Designing a minibinder against a Paenibacillus DUF4240 domain-containing protein

The surface covered by this 67-residue minibinder consisted mostly of beta strands, with aromatic and charged side chains intermixed, along with nearby loops and the N-terminus. It belonged to a DUF4240 domain-containing protein from Paenibacillus, which the binder met with two helices and their connecting loop.

Target sequence: MNQNKFWFFIERELPEITEDLKHSLNLPDYYSDYEDTWEWCESVARDQNGTDCYFDIAREHNWKHGKYECPVIFILKNFPSNIEELGNRIMQKLKVSVYYGHVTYEDFSKYTYNIINSWSYK

Starting binder: MKSKTEEILEALRAFRAAMFHLERDVKVIIKGGLDSEEDKEELRDTIREMKKIYDQFVERVIEILSQ

Predicted starting complex, target first:
């Protein structure tokens, strides 16, 4: 499986984060939702002009430690900028370290975040 | 000491978390468009991973019940 994603830890509400990213990255319109212990923002359908950019941004609410100890996971498809530019823009806009990579599973209860790139905020 | 009920509920929570991550991957692949063979193969691989995770969860519950 090759679905790569960005993730970061941030003590802010997901809708506020998503608005910042929408403006910084020129993301499409989105809606917010939640189910069980998860919240997310997800782009609406492709517009009539054939813009293919789709995104999903989500965070689990850890029932023991709260949501701020869970990573925000941000997935983009068909965005025109390269990964290095995107990671830098996210890091600078949100003022947090950013990671990029994928998740591998040994089994359903053991998974590893594999870092391909990272951007450290100072 | 954990009861069998507690062990199964913990396994269920972990299983749901894994499925949530994979569901988000599937959604992005599909809604971003299935235009290329690469996109289609990525979907197939993700679905295979979901089946693997489901089978592992089933085996874990069977193990817990056999203790």
């Amino acid at each position: 499986m090759n679905q790569n994603k960005f993730w970061f830890f941030i003590e802010r509400e997901l809708p506020e984060i998503t608005e910042d990213l929408k403006h910084s990255l020129n993301l499409p319109d989105y809606y917010s939702d939640y189910e069980d212990t998860w919240e997310w923002c997800e782009s609406v359908a492709r517009d009539q002009n054939g813009t293919d950019c789709y995104f999903d941004i989500a965070r689990e609410h850890n029932w023991k430690h709260g949501k701020y100890e869970c990573p925000v996971i941000f997935i983009l498809k068909n965005f025109p900028s390269n990964i290095e530019e995107l990671g830098n823009r996210i890091m600078q806009k949100l003022k947090v370290s950013v990671y990029y990579g994928h998740v591998t599973y040994e089994d359903f209860s053991k998974y590893t975040y594999n870092i391909i790139n990272s951007w450290s905020y100072k | 000491m954990k009861s069998k009920t507690e062990e199964i509920l913990e396994a269920l929570r972990a299983f749901r978390a894994a499925m949530f991550h994979l569901e988000r991957d599937v959604k992005v692949i599909i809604k971003g468009g299935l235009d290329s063979e690469e996109d289609k193969e990525e979907l197939r691989d993700t679905i295979r991973e979901m089946k693997k995770i489901y089978d592992q969860f089933v085996e874990r519950v069977i193990e817990i019940l056999s203790q």

All structures and binding effects here were computed, not measured in a laboratory. Each variant was made by editing the best binder so far, called the reference.

The first variant combined A17S and H21R in helix 1, where A17 grazed target W38 and H21 packed against it. Binding under these edits was predicted to improve, and both were kept. S17 hydrogen-bonded to target E60, while R21 formed a salt bridge with E60, hydrogen-bonded to target Y105 and lay against target W38, I73 and Y111. Supplying polar partners for that acid probably helped.

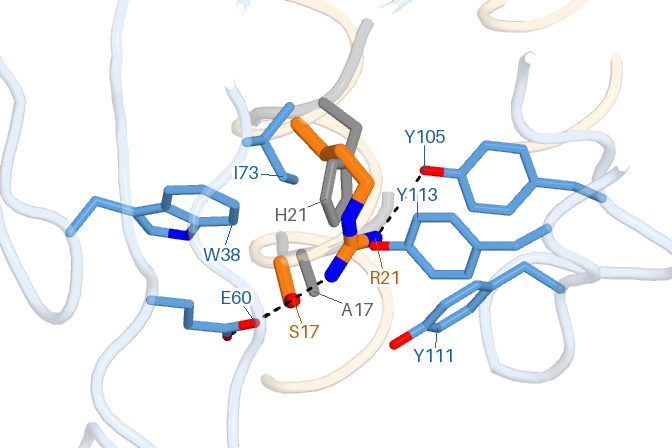
A17S and H21R near target W38, E60, Y105 and Y111, with old side chains gray, new ones orange and target residues blue. Throughout, dashed lines are the polar contacts of just the one model drawn; a bond that most other predictions lack is treated as absent in the text.

R16K changed a residue salt-bridged to target D36, and E49M one resting on target Y105. The predicted change in binding was negligible, so the reference stayed. Both replacements kept the same partners, which may explain why.

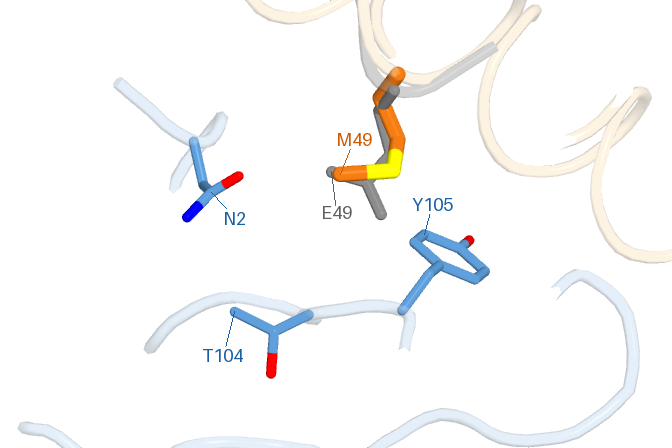
E49M beside target N2, T104 and Y105.

S17N, D25R and I53E came together. S17 had bonded to target E60, D25 had touched target Q3 and paired with target K5, and I53 had packed against target Y105 and F108. Following these edits, the target was expected to be bound far worse than by the reference. The variant could not be placed reliably, but a positive charge facing lysine and an acid among aromatic rings were plausible liabilities.

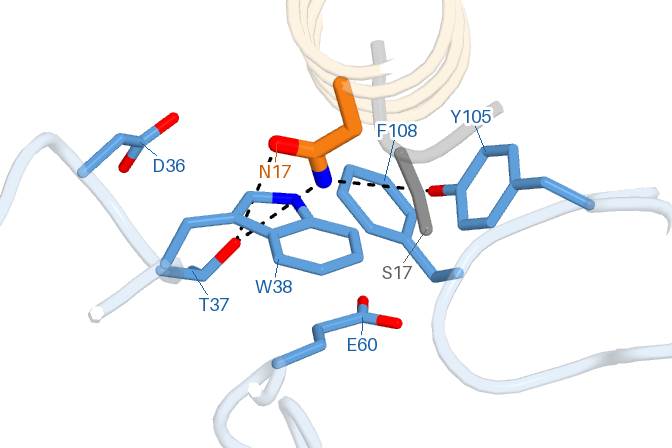
S17N near target W38 and E60.

D25H altered the same partner of target K5, while G32E replaced a loop glycine whose backbone bonded to target N78. Modelled binding was impaired. H25 hydrogen-bonded to target Q3 and K5 without the salt bridge, and E32 touched target Y54 but approached the like charge of target D52. Binder I29 and G33 also lost backbone bonds to target K77, so either poorer electrostatics or a disturbed loop could have been responsible.

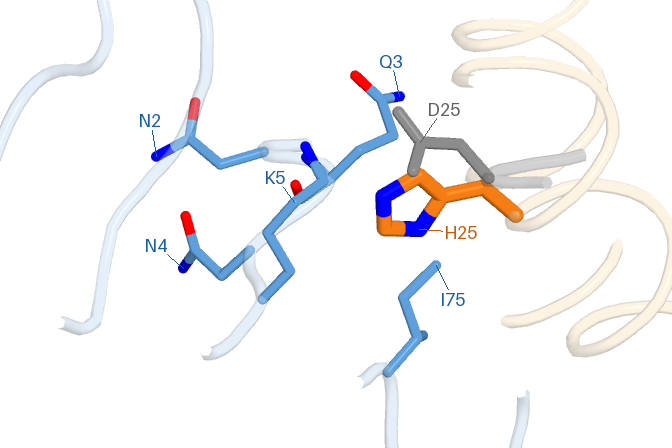
D25H beside target Q3, K5 and I75.

A18F and L22D changed neighbours on helix 1 that both contacted target Y105, with A18 also against target F108. The computed effect was a large decrease in binding. No trustworthy pose emerged, though phenylalanine may have overfilled a small space, and aspartate may have put charge into a hydrophobic one.

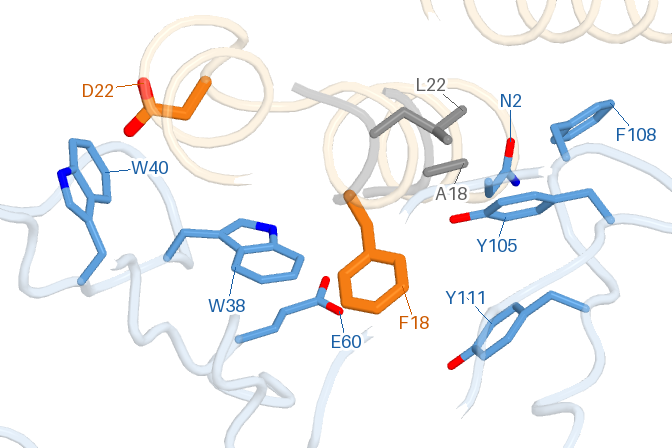
A18F and L22D laid onto the earlier design's pose, near target Y105 and F108.

R16K returned with I53F and Q56E. R16 had paired with target D36, I53 had touched target Y105 and F108, and Q56 had lain against target D107 and F108, bonding to the target backbone at E106 and F108. The target was predicted to be bound better, making this the reference. K16 and F53 kept their partners, E56 retained the packing and the F108 bond, and binder R60 gained a hydrogen bond to target S109. A ring at 53 plausibly suited the aromatic patch, although some neighbouring packing was lost and no edit was isolated.

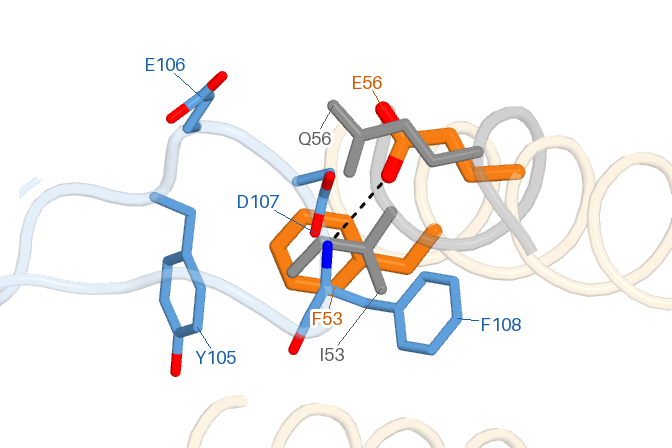
I53F and Q56E beside target Y105, D107 and F108.

T46I changed a residue with no stable target contact, and E56Q reverted the one beside target D107 and F108. Predicted binding was preserved, and neither edit was kept. I46 found no steady partner and Q56 made the same contacts as glutamate, suggesting that charge mattered little at 56.

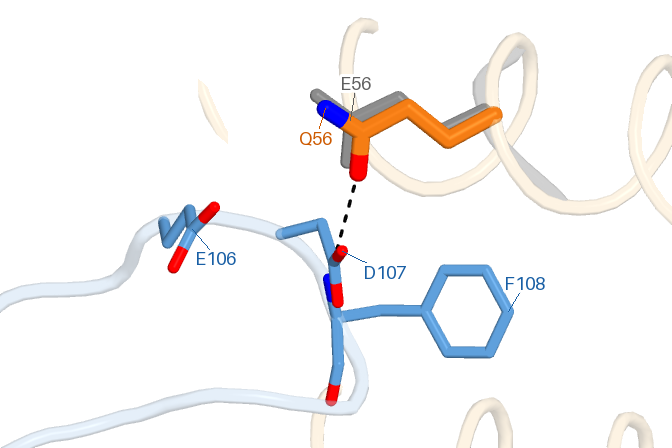
E56Q beside target E106, D107 and F108.

F20M replaced a ring lying on target W38 and W40, while E42Q changed a binder residue just brushing target Q3. The computed binding change was essentially none, leaving the reference in place. M20 packed against target E35, D36 and W38, and Q42 hydrogen-bonded to Q3. Methionine apparently supplied enough hydrophobic bulk.

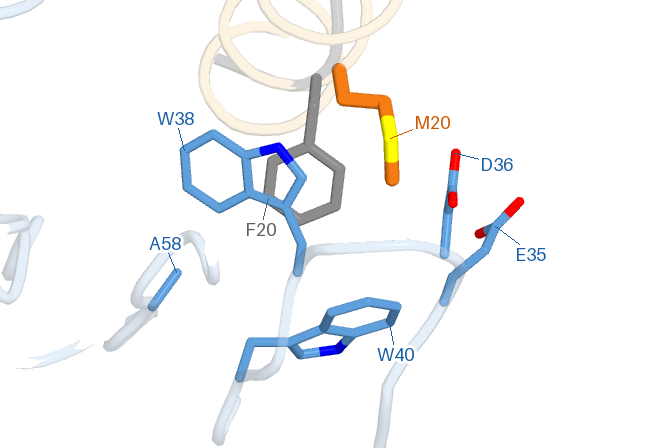
F20M near target E35, D36, W38 and W40.

S17H, E42Q and T46Y altered, respectively, the partner of target E60, the light contact with target Q3 and an unengaged position. The target was expected to be bound about as well as by the reference, which stayed. H17 kept the E60 bond and touched target W38, while Y46 bonded to the backbone of target M1 and Q3. Packing lost by binder R21 and R24 may have offset these gains.

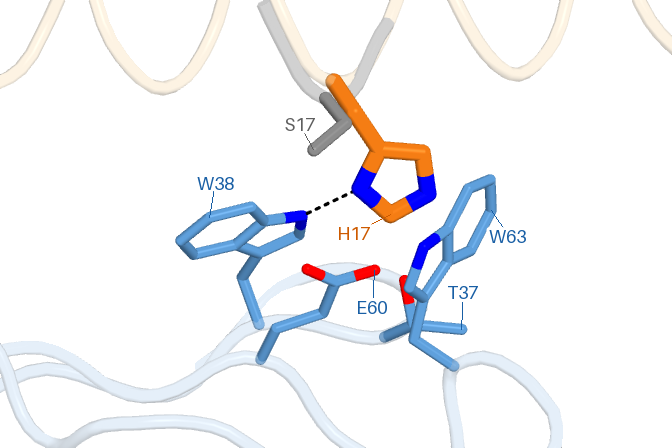
S17H near target W38 and E60.

F53H and E56A changed the ring against target Y105 and F108 and the glutamate against target D107 and F108. Binding under this pair was impaired in the prediction. H53 bonded to the Y105 backbone but left F108, A56 made no lasting contact, and the binder shifted, separating its S17 from target E60. Packing around F108 seemed to help hold the whole pose.

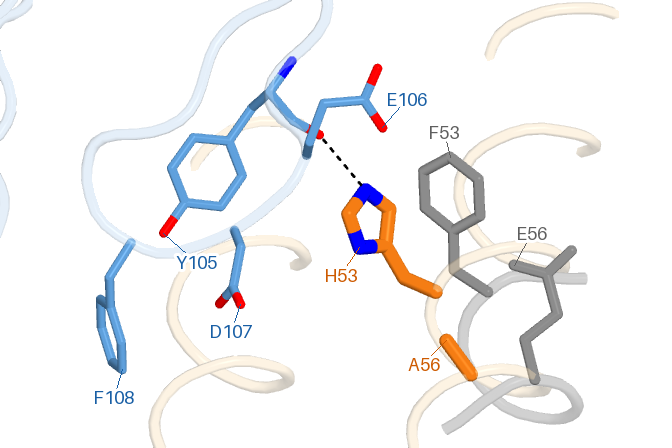
F53H and E56A beside target Y105, E106, D107 and F108.

Another variant carried D25E, E42Q, E49L and K52R. D25 had engaged target Q3 and K5, while the other three only skimmed target Q3, Y105 and E106, respectively. The predicted change was an increase in binding, and all four were carried forward. E25 kept the salt bridge and added a bond to the Q3 backbone, L49 settled on Y105, and R52 bonded to the backbone of Y105 and E106. Q42 remained marginal. Longer reach and better hydrophobic packing may both have contributed.

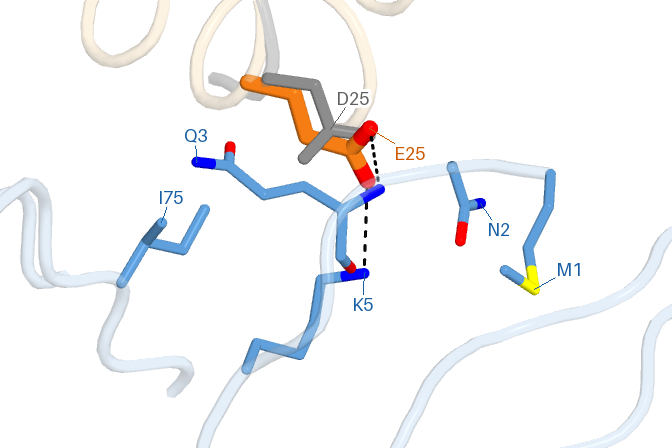
D25E beside target Q3 and K5.

F20M was then paired with E25D, changing the residue on target W38 and the one engaging target Q3 and K5. In the model, the target was bound about equally well, so neither was adopted. M20 again touched target E35, D36 and W38, and D25 kept the salt bridge without the backbone bond. Either acid seemed adequate at 25.

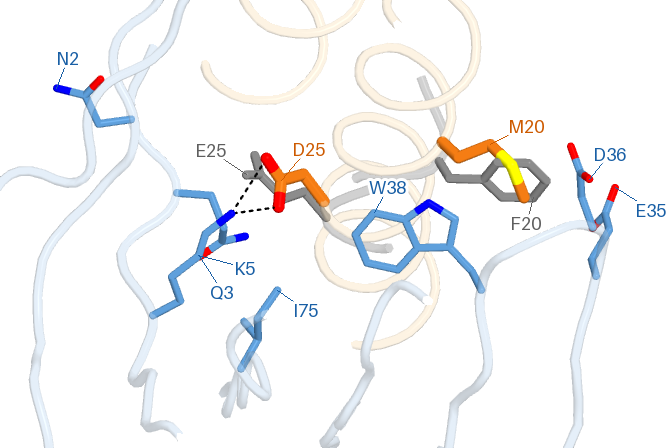
F20M and E25D near target Q3, K5, D36 and W38.

E38K and Q42L edited helix 2, where E38 had no consistent partner and Q42 hardly reached target Q3. Computed binding was improved, and this became the reference. L42 packed against target M1, N2 and Q3, while binder K38 and E41 both contacted M1. Fuller coverage of the target's N-terminus was the likely benefit.

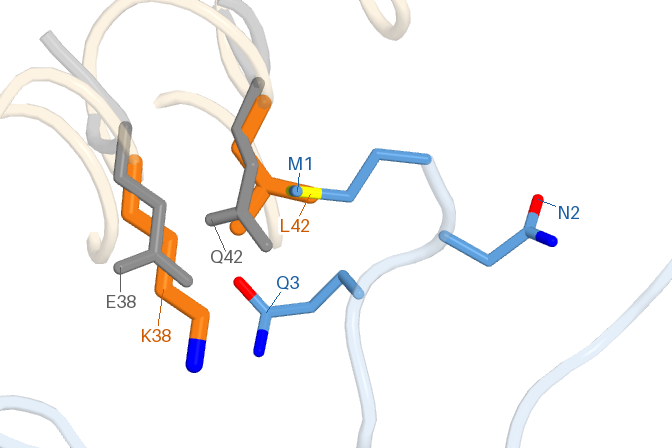
E38K and Q42L beside target M1, N2 and Q3.

F20M was also tried with G32A. Here F20 rested on target E35, W38 and W40, and G32 grazed target Y54. The modelled result was a decrease in binding. M20 touched target D36 and W38, and A32 reached target R46, Y54 and K77, but binder I29 and K31 lost hydrogen bonds to target K77 and S43, respectively. Since F20M had been tolerated in earlier combinations, the loop edit was the likelier cause.

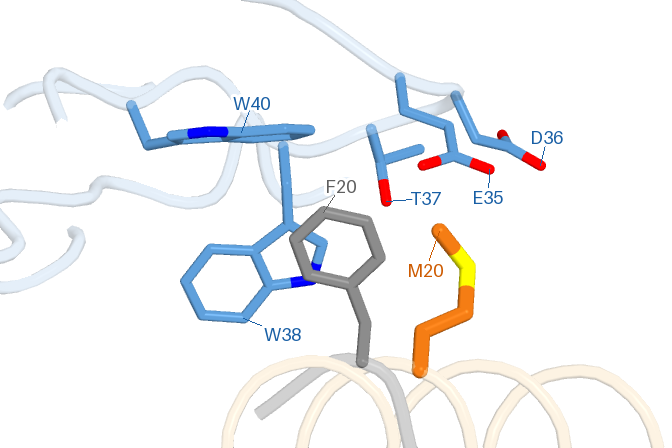
F20M near target E35, D36, W38 and W40.

F15V, K16H, D39T and R52E changed a contact with target F108, salt bridges to target D36 and K77, and bonds to the backbone of target Y105 and E106, in that order. Following these edits, the target was predicted to be bound far worse. V15 still touched F108 and H16 hydrogen-bonded to D36, but T39 scarcely reached K77 and E52 disengaged. Losing several polar anchors together probably explained the size of the drop.

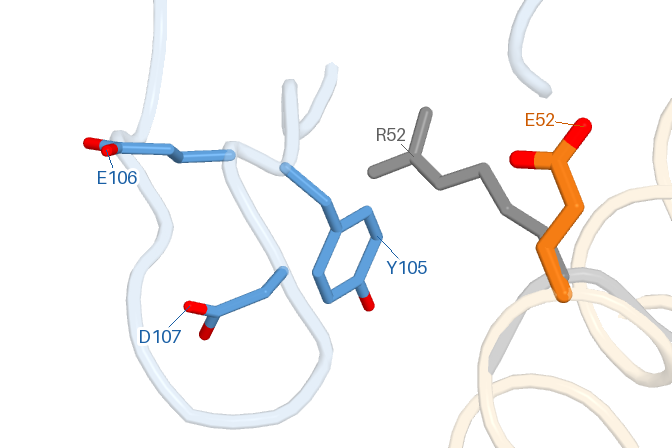
R52E beside target Y105, E106 and D107.

A11M, S17N, F20S and E25V all lay in helix 1. A11 had brushed target F108, S17 had bonded to target E60, F20 had covered target E35, W38 and W40, and E25 had engaged target Q3 and K5. Binding was predicted to be impaired. M11 stayed peripheral, N17 lost the E60 bond, S20 traded packing for a hydrogen bond to W38, and V25 touched Q3 without a salt bridge. Any of those losses could have mattered.

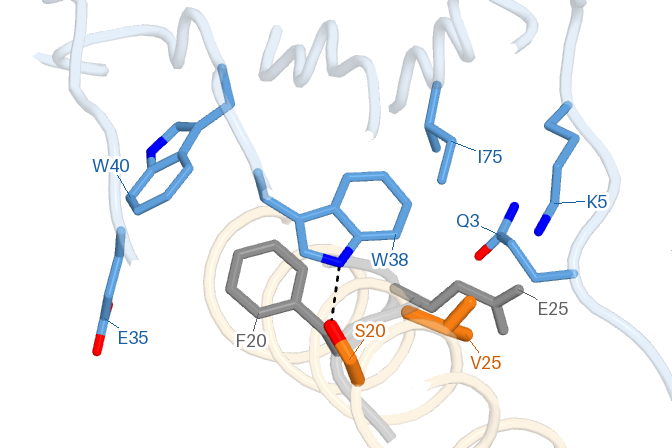
F20S and E25V near target Q3, K5, W38 and W40.

The best design overall was the one that introduced E38K and Q42L, and it was predicted to bind far better than the start, with a confidently modelled interface. Relative to the starting binder, it carried R16K, A17S, H21R, D25E, E38K, E42L, E49L, K52R, I53F and Q56E.

Final binder: MKSKTEEILEALRAFKSAMFRLEREVKVIIKGGLDSEKDKELLRDTIRLMKRFYDEFVERVIEILSQ

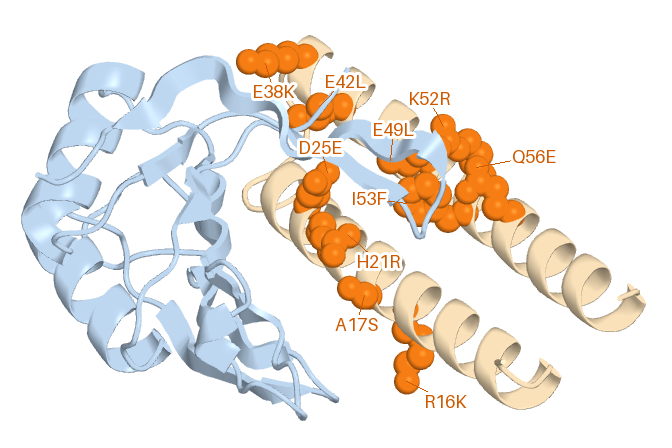
The final complex, with the target pale blue, the binder pale orange and side chains that differ from the start as orange spheres.

The predictions favored hydrophobic cover for target Y105 and F108, supplied by binder F15, a small A18, L49, F53 and F57, with R52 and glutamate or glutamine at 56 bonding to the nearby target backbone. On helix 1 they favored serine or histidine at 17 for target E60, phenylalanine or methionine at 20 for target W38, and arginine at 21. Complementary charges surrounded these contacts: lysine or arginine at 16 for target D36, and acids at 25 and 39 for target K5 and K77. Binder K38 and L42 together covered the target's N-terminus.

The predictions disfavored variants that replaced binder G32, removed the acid at 25, put polar side chains at 53, or combined bulk at 18 with charge at 22. Those edits always came in groups, so each warning about a single position remained an inference.